# Changing a minibinder against a Schistocephalus solidus protein

Our target is the spermatogenesis-associated protein 6 N-terminal domain-containing protein from Schistocephalus solidus.

Target sequence: MPALKFEGTLILKRLFPVDTYLNYRDDVCVFINIFDTVKLSKLSEPTFPLEIHEIFSFEKVFYDASSSYDLCRKLEDIPVTIELRQVTDCHRGGSLLAYFDGNARDLFDPCPVFCSTLGTNRELLMRSNKSSSPRLEFSTSTKIVPYVPSPPVNSVCSSVT

Starting binder: PELPSNFRGLTFREVLQAFLELKIADGIDPDEIIAAMQALAGERFASVEDLKRRVYEEWERRQ

Predicted structure:
């Protein structure tokens, strides 16, 4: 049985609401952790709604997935974190303003087929230490493909003249 | 130690971006990043990715 590779893109669009007052005008940044891989958005001024419009690509090989359906089921167990941080000190990495904790199946909403699928525009609700809950507008694109390890040294390809 | 700000071709925001990506995404000790960046201060860079690559290479050389 060949392994399966999941390829997922996360397209972050805008982050609101806008009723959070920040005492500091330091830049803000979105941190994304999926498949034990952390990616950061570009730093921007803390003007809400944040206009992010960035694409983040993630991939993982599943050596024990028996089908694309089984792979999608395994994604339920993979944590996703998304954080909005204000970078108030370059040595500390920033203050947490809001966060989202979920799983990769719910985030990517993949179709269990061996082809690319494009998700619709969606929103997720972030949690905050303040009373308001920011919303993050996003979409995803997914692809599940067979993954073949390095080929054996013996080739059986037909020769052509 | 302070983050250097005299990289030609980049804004301070771009330098901070490179620092945070090396610290958070690549897991490099911040003091080591700053030391590597200080070795490259005054040089010209075309992009955040260019600076990150050069800083990572300098950090590796010091290991």
């Amino acid at each position: 049985m060949p392994a399966l590779k999941f390829e997922g893109t996360l397209i972050l669009k805008r982050l609101f609401p806008v009723d959070t007052y920040l005492n500091y005008r330091d830049d803000v940044c979105v941190f994304i952790n999926i498949f034990d891989t952390v990616k950061l958005s570009k730093l921007s001024e803390p003007t809400f709604p944040l206009e992010i419009h960035e694409i983040f690509s993630f991939e993982k090989v599943f050596y024990d997935a028996s089908s694309s359906y089984d792979l999608c089921r395994k994604l339920e167990d993979i944590p996703v974190t998304i954080e909005l941080r204000q970078v108030t000190d370059c040595h500390r990495g920033g203050s947490l303003l809001a966060y989202f904790d979920g799983n990769a199946r719910d985030l990517f909403d993949p179709c269990p087929v061996f082809c690319s699928t494009l998700g619709t525009n969606r929103e997720l609700l972030m949690r905050s230490n303040k009373s308001s809950s920011p919303r993050l507008e996003f979409s995803t694109s997914t692809k599940i493909v067979p993954y073949v390890p390095s080929p054996p040294v013996n080739s059986v390809c037909s020769s052509v003249t | 130690p302070e983050l250097p700000s005299n990289f030609r071709g980049l804004t301070f925001r771009e330098v901070l971006q490179a620092f945070l990506e090396l610290k958070i995404a690549d897991g490099i000790d911040p003091d080591e990043i700053i030391a590597a960046m200080q070795a490259l201060a005054g040089e010209r860079f075309a992009s955040v990715e260019d600076l990150k690559r050069r800083v990572y290479e300098e950090w590796e050389r010091r290991q």

Every structure and every effect on binding here is predicted by computer, not measured.

## K23E + I24K

K23E + I24K, in the binder's first helix, is predicted to weaken binding drastically. The original I24 rests against target F31, V38 and L40, while K23 just grazes target C90. The mutant cannot be placed reliably, plausibly because lysine brings a charge into that greasy patch.

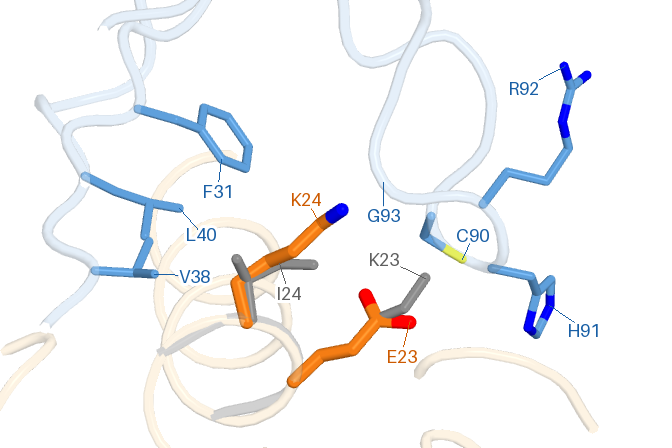
K23E + I24K on the earlier pose, with old side chains gray, new ones orange, and target residues including F31, V38 and L40 blue. In every panel, a dashed line is a polar contact in that particular model; the discussion ignores those that don't recur across predictions.

## K23E + A25I

With K23E + A25I, predicted association is about on par with the running best, so we keep the starting design. E23 meets target R92 and hydrogen-bonds to the backbone of G93, and I25 settles against target V38 and L40. Losses may offset this, including binder P1's hydrogen bond to target H91. Since K23E is tolerated here, I24K looks like the earlier culprit.

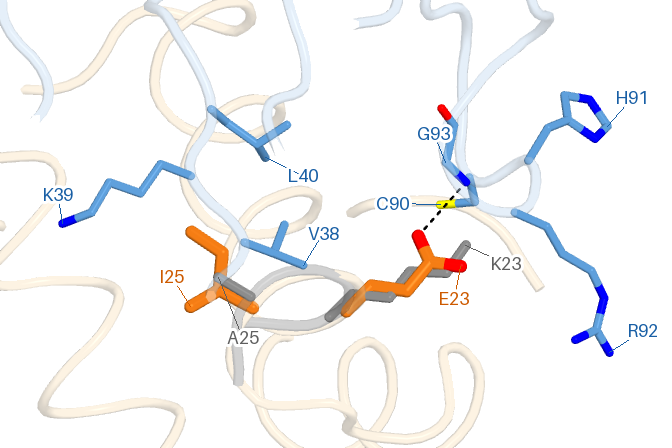
K23E + A25I beside target V38, L40, R92 and G93.

## F19Y + L20M

According to the prediction, F19Y + L20M binds worse than the running best. Tyrosine keeps phenylalanine's contact with target C90, while position 20 holds target V87 but trades L43 for F31. The added hydroxyl or the more flexible methionine could be responsible.

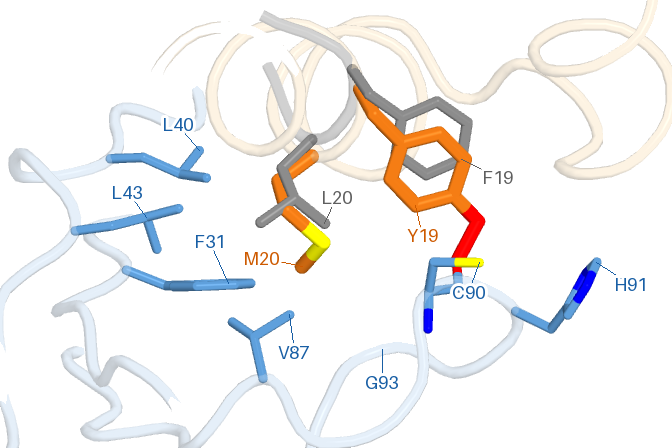
F19Y + L20M near target F31, L43, V87 and C90.

## Q17L + R44G

Given Q17L + R44G, we expect greatly diminished binding, and no dependable pose emerges. Binder Q17 hydrogen-bonds to the target backbone at S41 and L43, which leucine's side chain cannot do. Binder R44 has no lasting target contact, though glycine might loosen its loop.

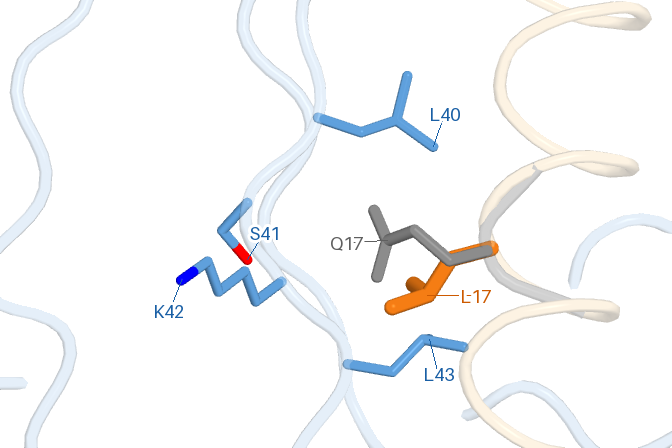
Q17L on the earlier pose, beside target S41, K42 and L43.

## L3S + R13H

The L3S + R13H mutant shows far poorer predicted binding, and its placement is uncertain. In the running best, L3 touches target C90, and R13 forms a salt bridge with target D27. Serine offers less nonpolar surface, and the shorter, mostly neutral histidine probably cannot keep that bridge.

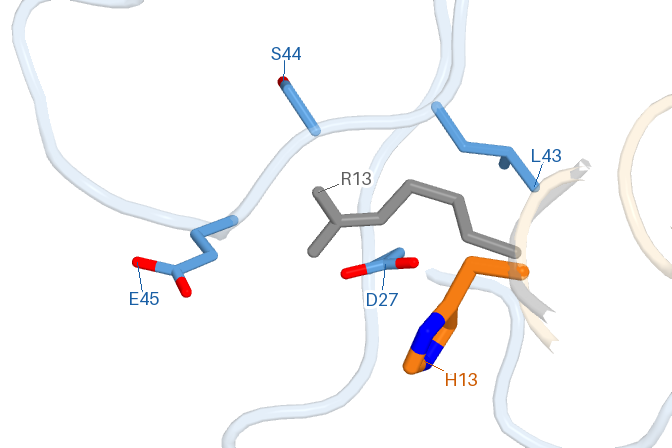
R13H on the earlier pose, near target D27 and L43.

## I24F + A25V + K52I

In the model, I24F + A25V + K52I performs far worse than the running best and finds no convincing pose. Two changes enlarge side chains facing the target's F31, V38 and L40 patch, while K52I lies in the third helix, off the interface. The contacts don't tell us which matters.

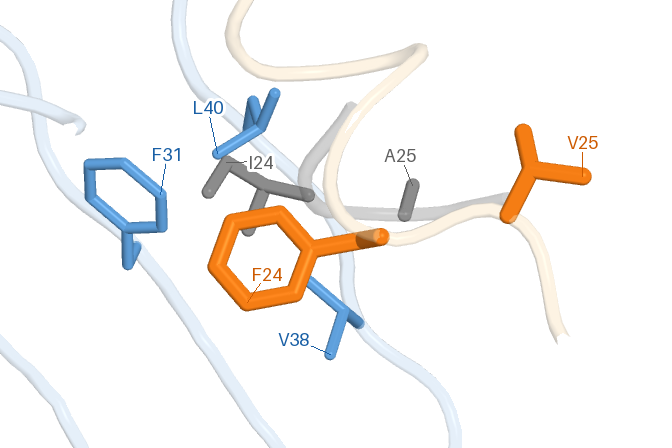
I24F + A25V with target F31, V38 and L40.

## K23H + I24F + A25V

K23H + I24F + A25V strengthens predicted binding, and we carry all three forward. F24 lies against target F31 and G93, giving up V38 and L40, and V25 reaches the target's V38, which alanine hardly touches. H23 has no steady partner. So the previous failure seems tied to having K52I or lacking K23H.

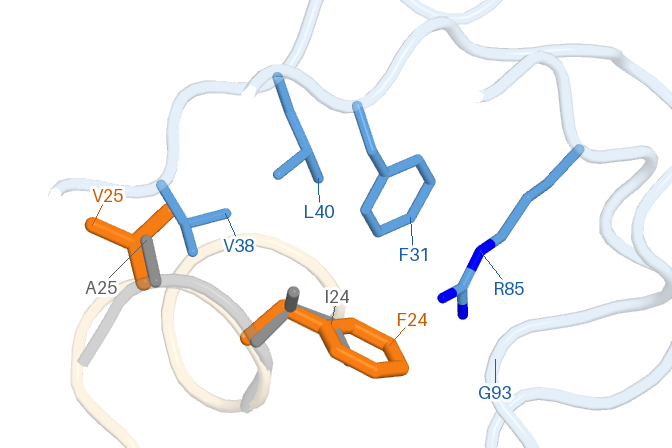
I24F + A25V with target F31, V38, L40 and G93.

## L16Y + F24H

With L16Y + F24H, modelled association is disfavored relative to the running best. Tyrosine keeps leucine's contacts with target L43, V87 and C90, while histidine retains target F31 but loses G93. Both add polarity against largely nonpolar surfaces, a possible cost.

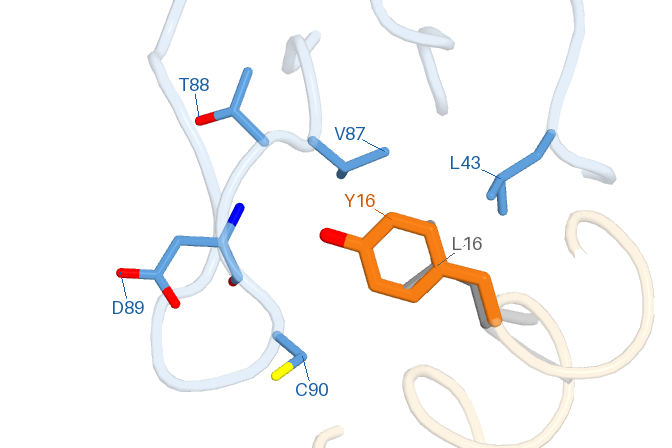
L16Y beside target L43, V87 and C90.

## F19L + F24Y

The prediction has F19L + F24Y binding much worse than the running best. The smaller L19 loses target C90. Y24 keeps target F31 and G93 and even adds a hydrogen bond to the G93 backbone, so an extra bond is no guarantee of a gain.

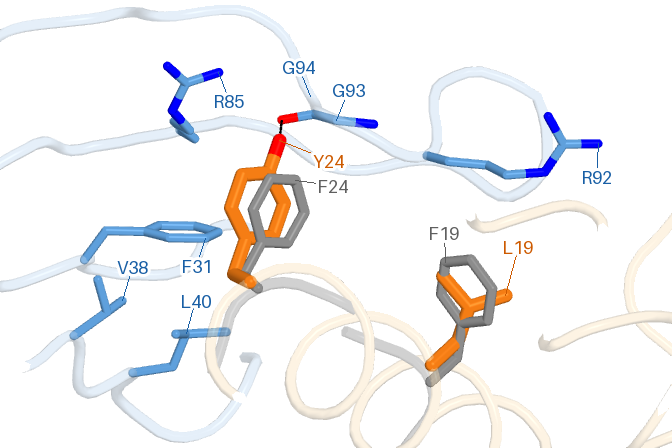
F19L + F24Y with target F31, R92 and G93.

## E21R + I34V

Given E21R + I34V, the model expects sharply diminished binding. Binder E21 leans on target L40, which arginine only brushes, and shortening I34 in the second helix loses target H91. The whole binder shifts, and its P1, F19 and V25 lose contacts too, suggesting that the disruption spreads.

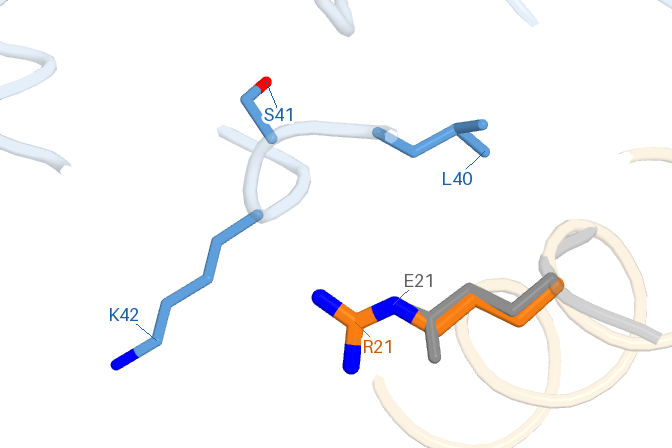
E21R near target L40, S41 and K42.

## P1R + L16E + F19P

P1R + L16E + F19P shows much poorer computed binding, with no trustworthy pose. Glutamate puts a charge where leucine meets target L43, V87 and C90, and proline probably distorts the first helix. Binder P1's backbone hydrogen bond to target H91 may also suffer.

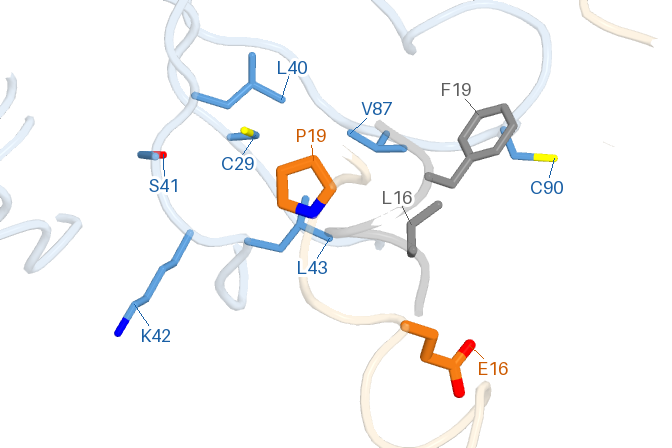
L16E + F19P on the earlier pose, with target L43, V87 and C90.

## P30M + D31N

P30M + D31N is predicted to perform far worse than the running best. Both original residues, in the second helix, skim target H91. M30 now presses against it, N31 loses touch, and the binder moves. Proline and aspartate suit the start of a helix, so replacing them may unsettle this one.

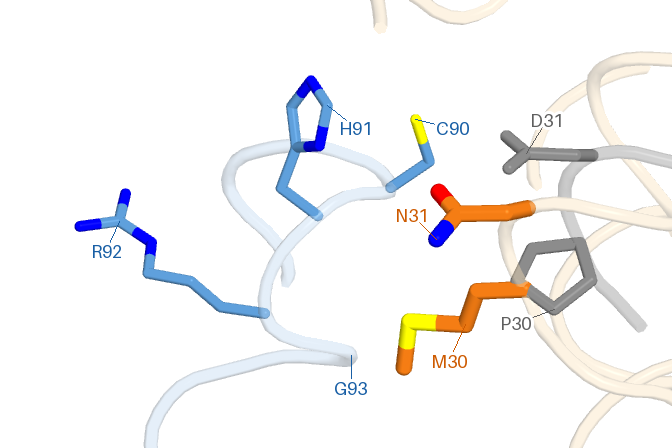
P30M + D31N near target C90, H91 and R92.

## L3D + L20M + P30Q

L3D + L20M + P30Q severely weakens modelled binding and leaves the pose unresolved. We give up leucines that touch target C90, L43 and V87, along with the proline near target H91. Each position has featured in an earlier loss, but never alone, so blame stays open.

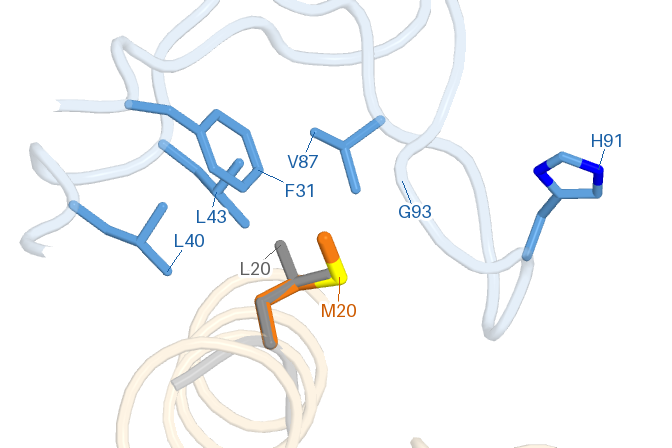
L20M with target F31, L43 and V87.

## Q17W + E21M

For Q17W + E21M, predicted association is strongly disfavored relative to the running best. M21 still touches target L40. W17 keeps the hydrogen bond to target S41 but loses the one to L43 and the contact with K42. Glutamine's amide can both donate and accept, which may be why it suits this stretch of backbone.

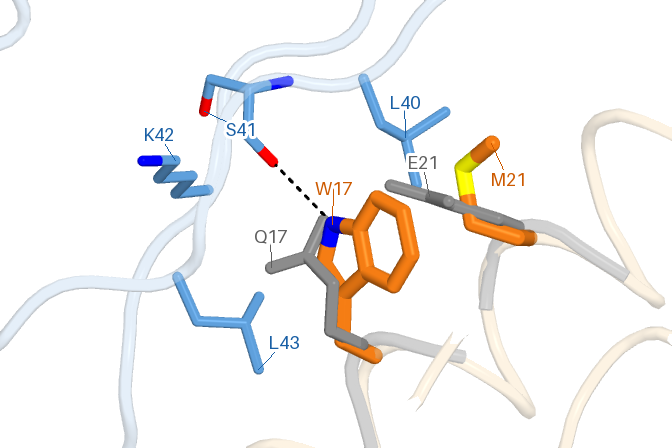
Q17W + E21M beside target L40, S41, K42 and L43.

## P1H + L20F

By the prediction, P1H + L20F binds far worse than the running best, with no reliable placement. Binder L20 nestles against target L43 and V87, where a rigid ring may not fit. The change at P1, which bonds to target H91, could contribute.

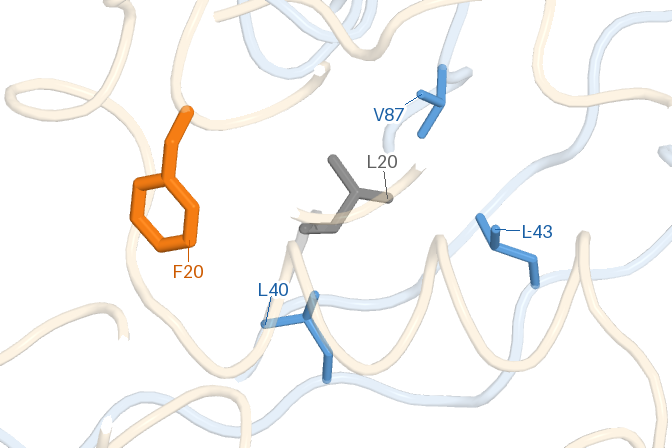
L20F on the earlier pose, near target L40, L43 and V87.

## Q38R + A46E

Given Q38R + A46E, we expect improved binding, and both changes join the running best. Position 38, in the second helix, and position 46, in a loop, make no steady target contact before or after. Elsewhere, binder R13 gains packing against target D27, and binder V25 loses target V38. These contacts don't readily explain the gain.

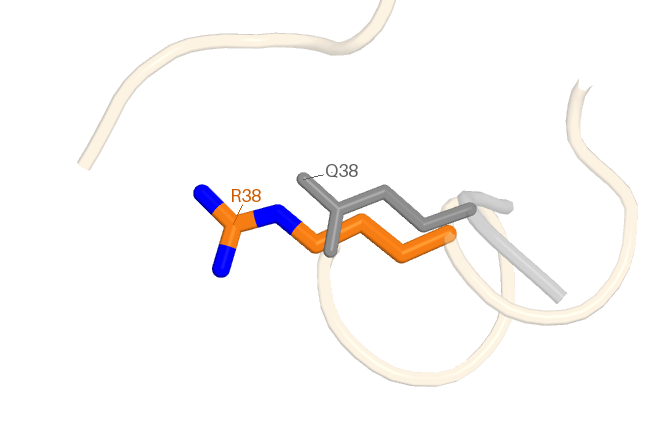
Q38R, with no target residue close enough to draw.

## E14D + F24L

E14D + F24L shows better predicted binding, and we keep both. F24, by now touching target F31, R92 and G93, gives way to a leucine touching F31, L40 and G93. Binder V25 gains target V38 and L40, and binder L20 gains target G93. Leucine may let the helix seat more snugly, though E14D, without target contacts, could help indirectly.

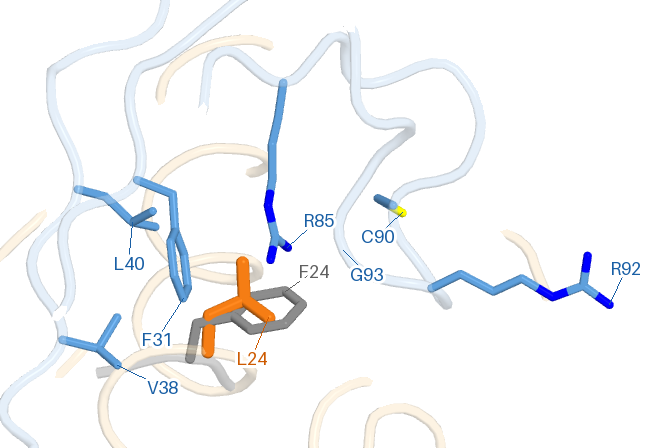
F24L among target F31, V38, L40 and G93.

## L3W + L16F

In the model, L3W + L16F performs far worse than the running best and has no clear pose. Both leucines touch target C90, and L16 also meets target L43 and V87. Bulky rings may crowd this surface.

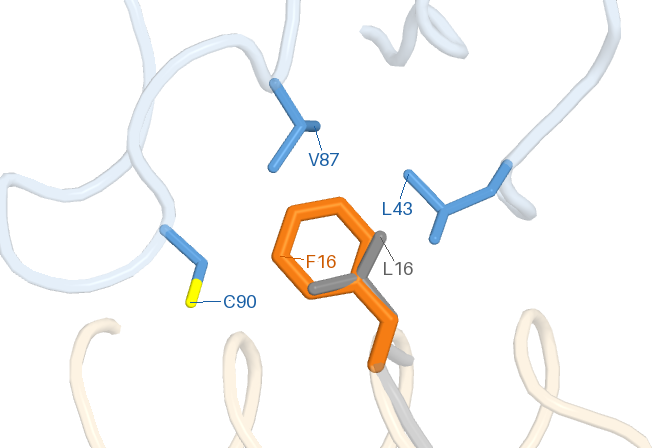
L16F on the earlier pose, beside target L43, V87 and C90.

## What this target wants

Our best design carries E14D + K23H + I24L + A25V + Q38R + A46E. It has a confidently modelled interface and is predicted to bind far better than the start.

Final binder: PELPSNFRGLTFRDVLQAFLELHLVDGIDPDEIIAAMRALAGERFESVEDLKRRVYEEWERRQ

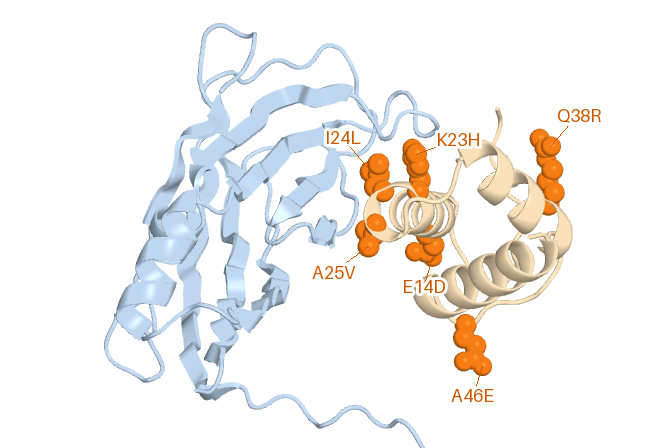
The final complex, with the target pale blue, the binder pale orange and changed side chains as orange spheres.

The predictions favor a first helix with a nonpolar face of moderately sized side chains. Leucines at binder positions 16 and 20 cover target L43, V87 and C90, while L24 and V25 cover target F31, V38 and L40. Binder L3 and F19 add packing at target C90.

Around that face they favor polar partners: binder R13 for target D27, and binder Q17 for the target backbone at S41 and L43. Target H91 hydrogen-bonds with binder H23 and D31 and rests against binder P30.

Because the changes come in groups, our cautions are inferences. The predictions argue against charges at binder positions 16 and 24, aromatic rings at 16 and 20, proline within the first helix, and giving up R13, Q17 or P30.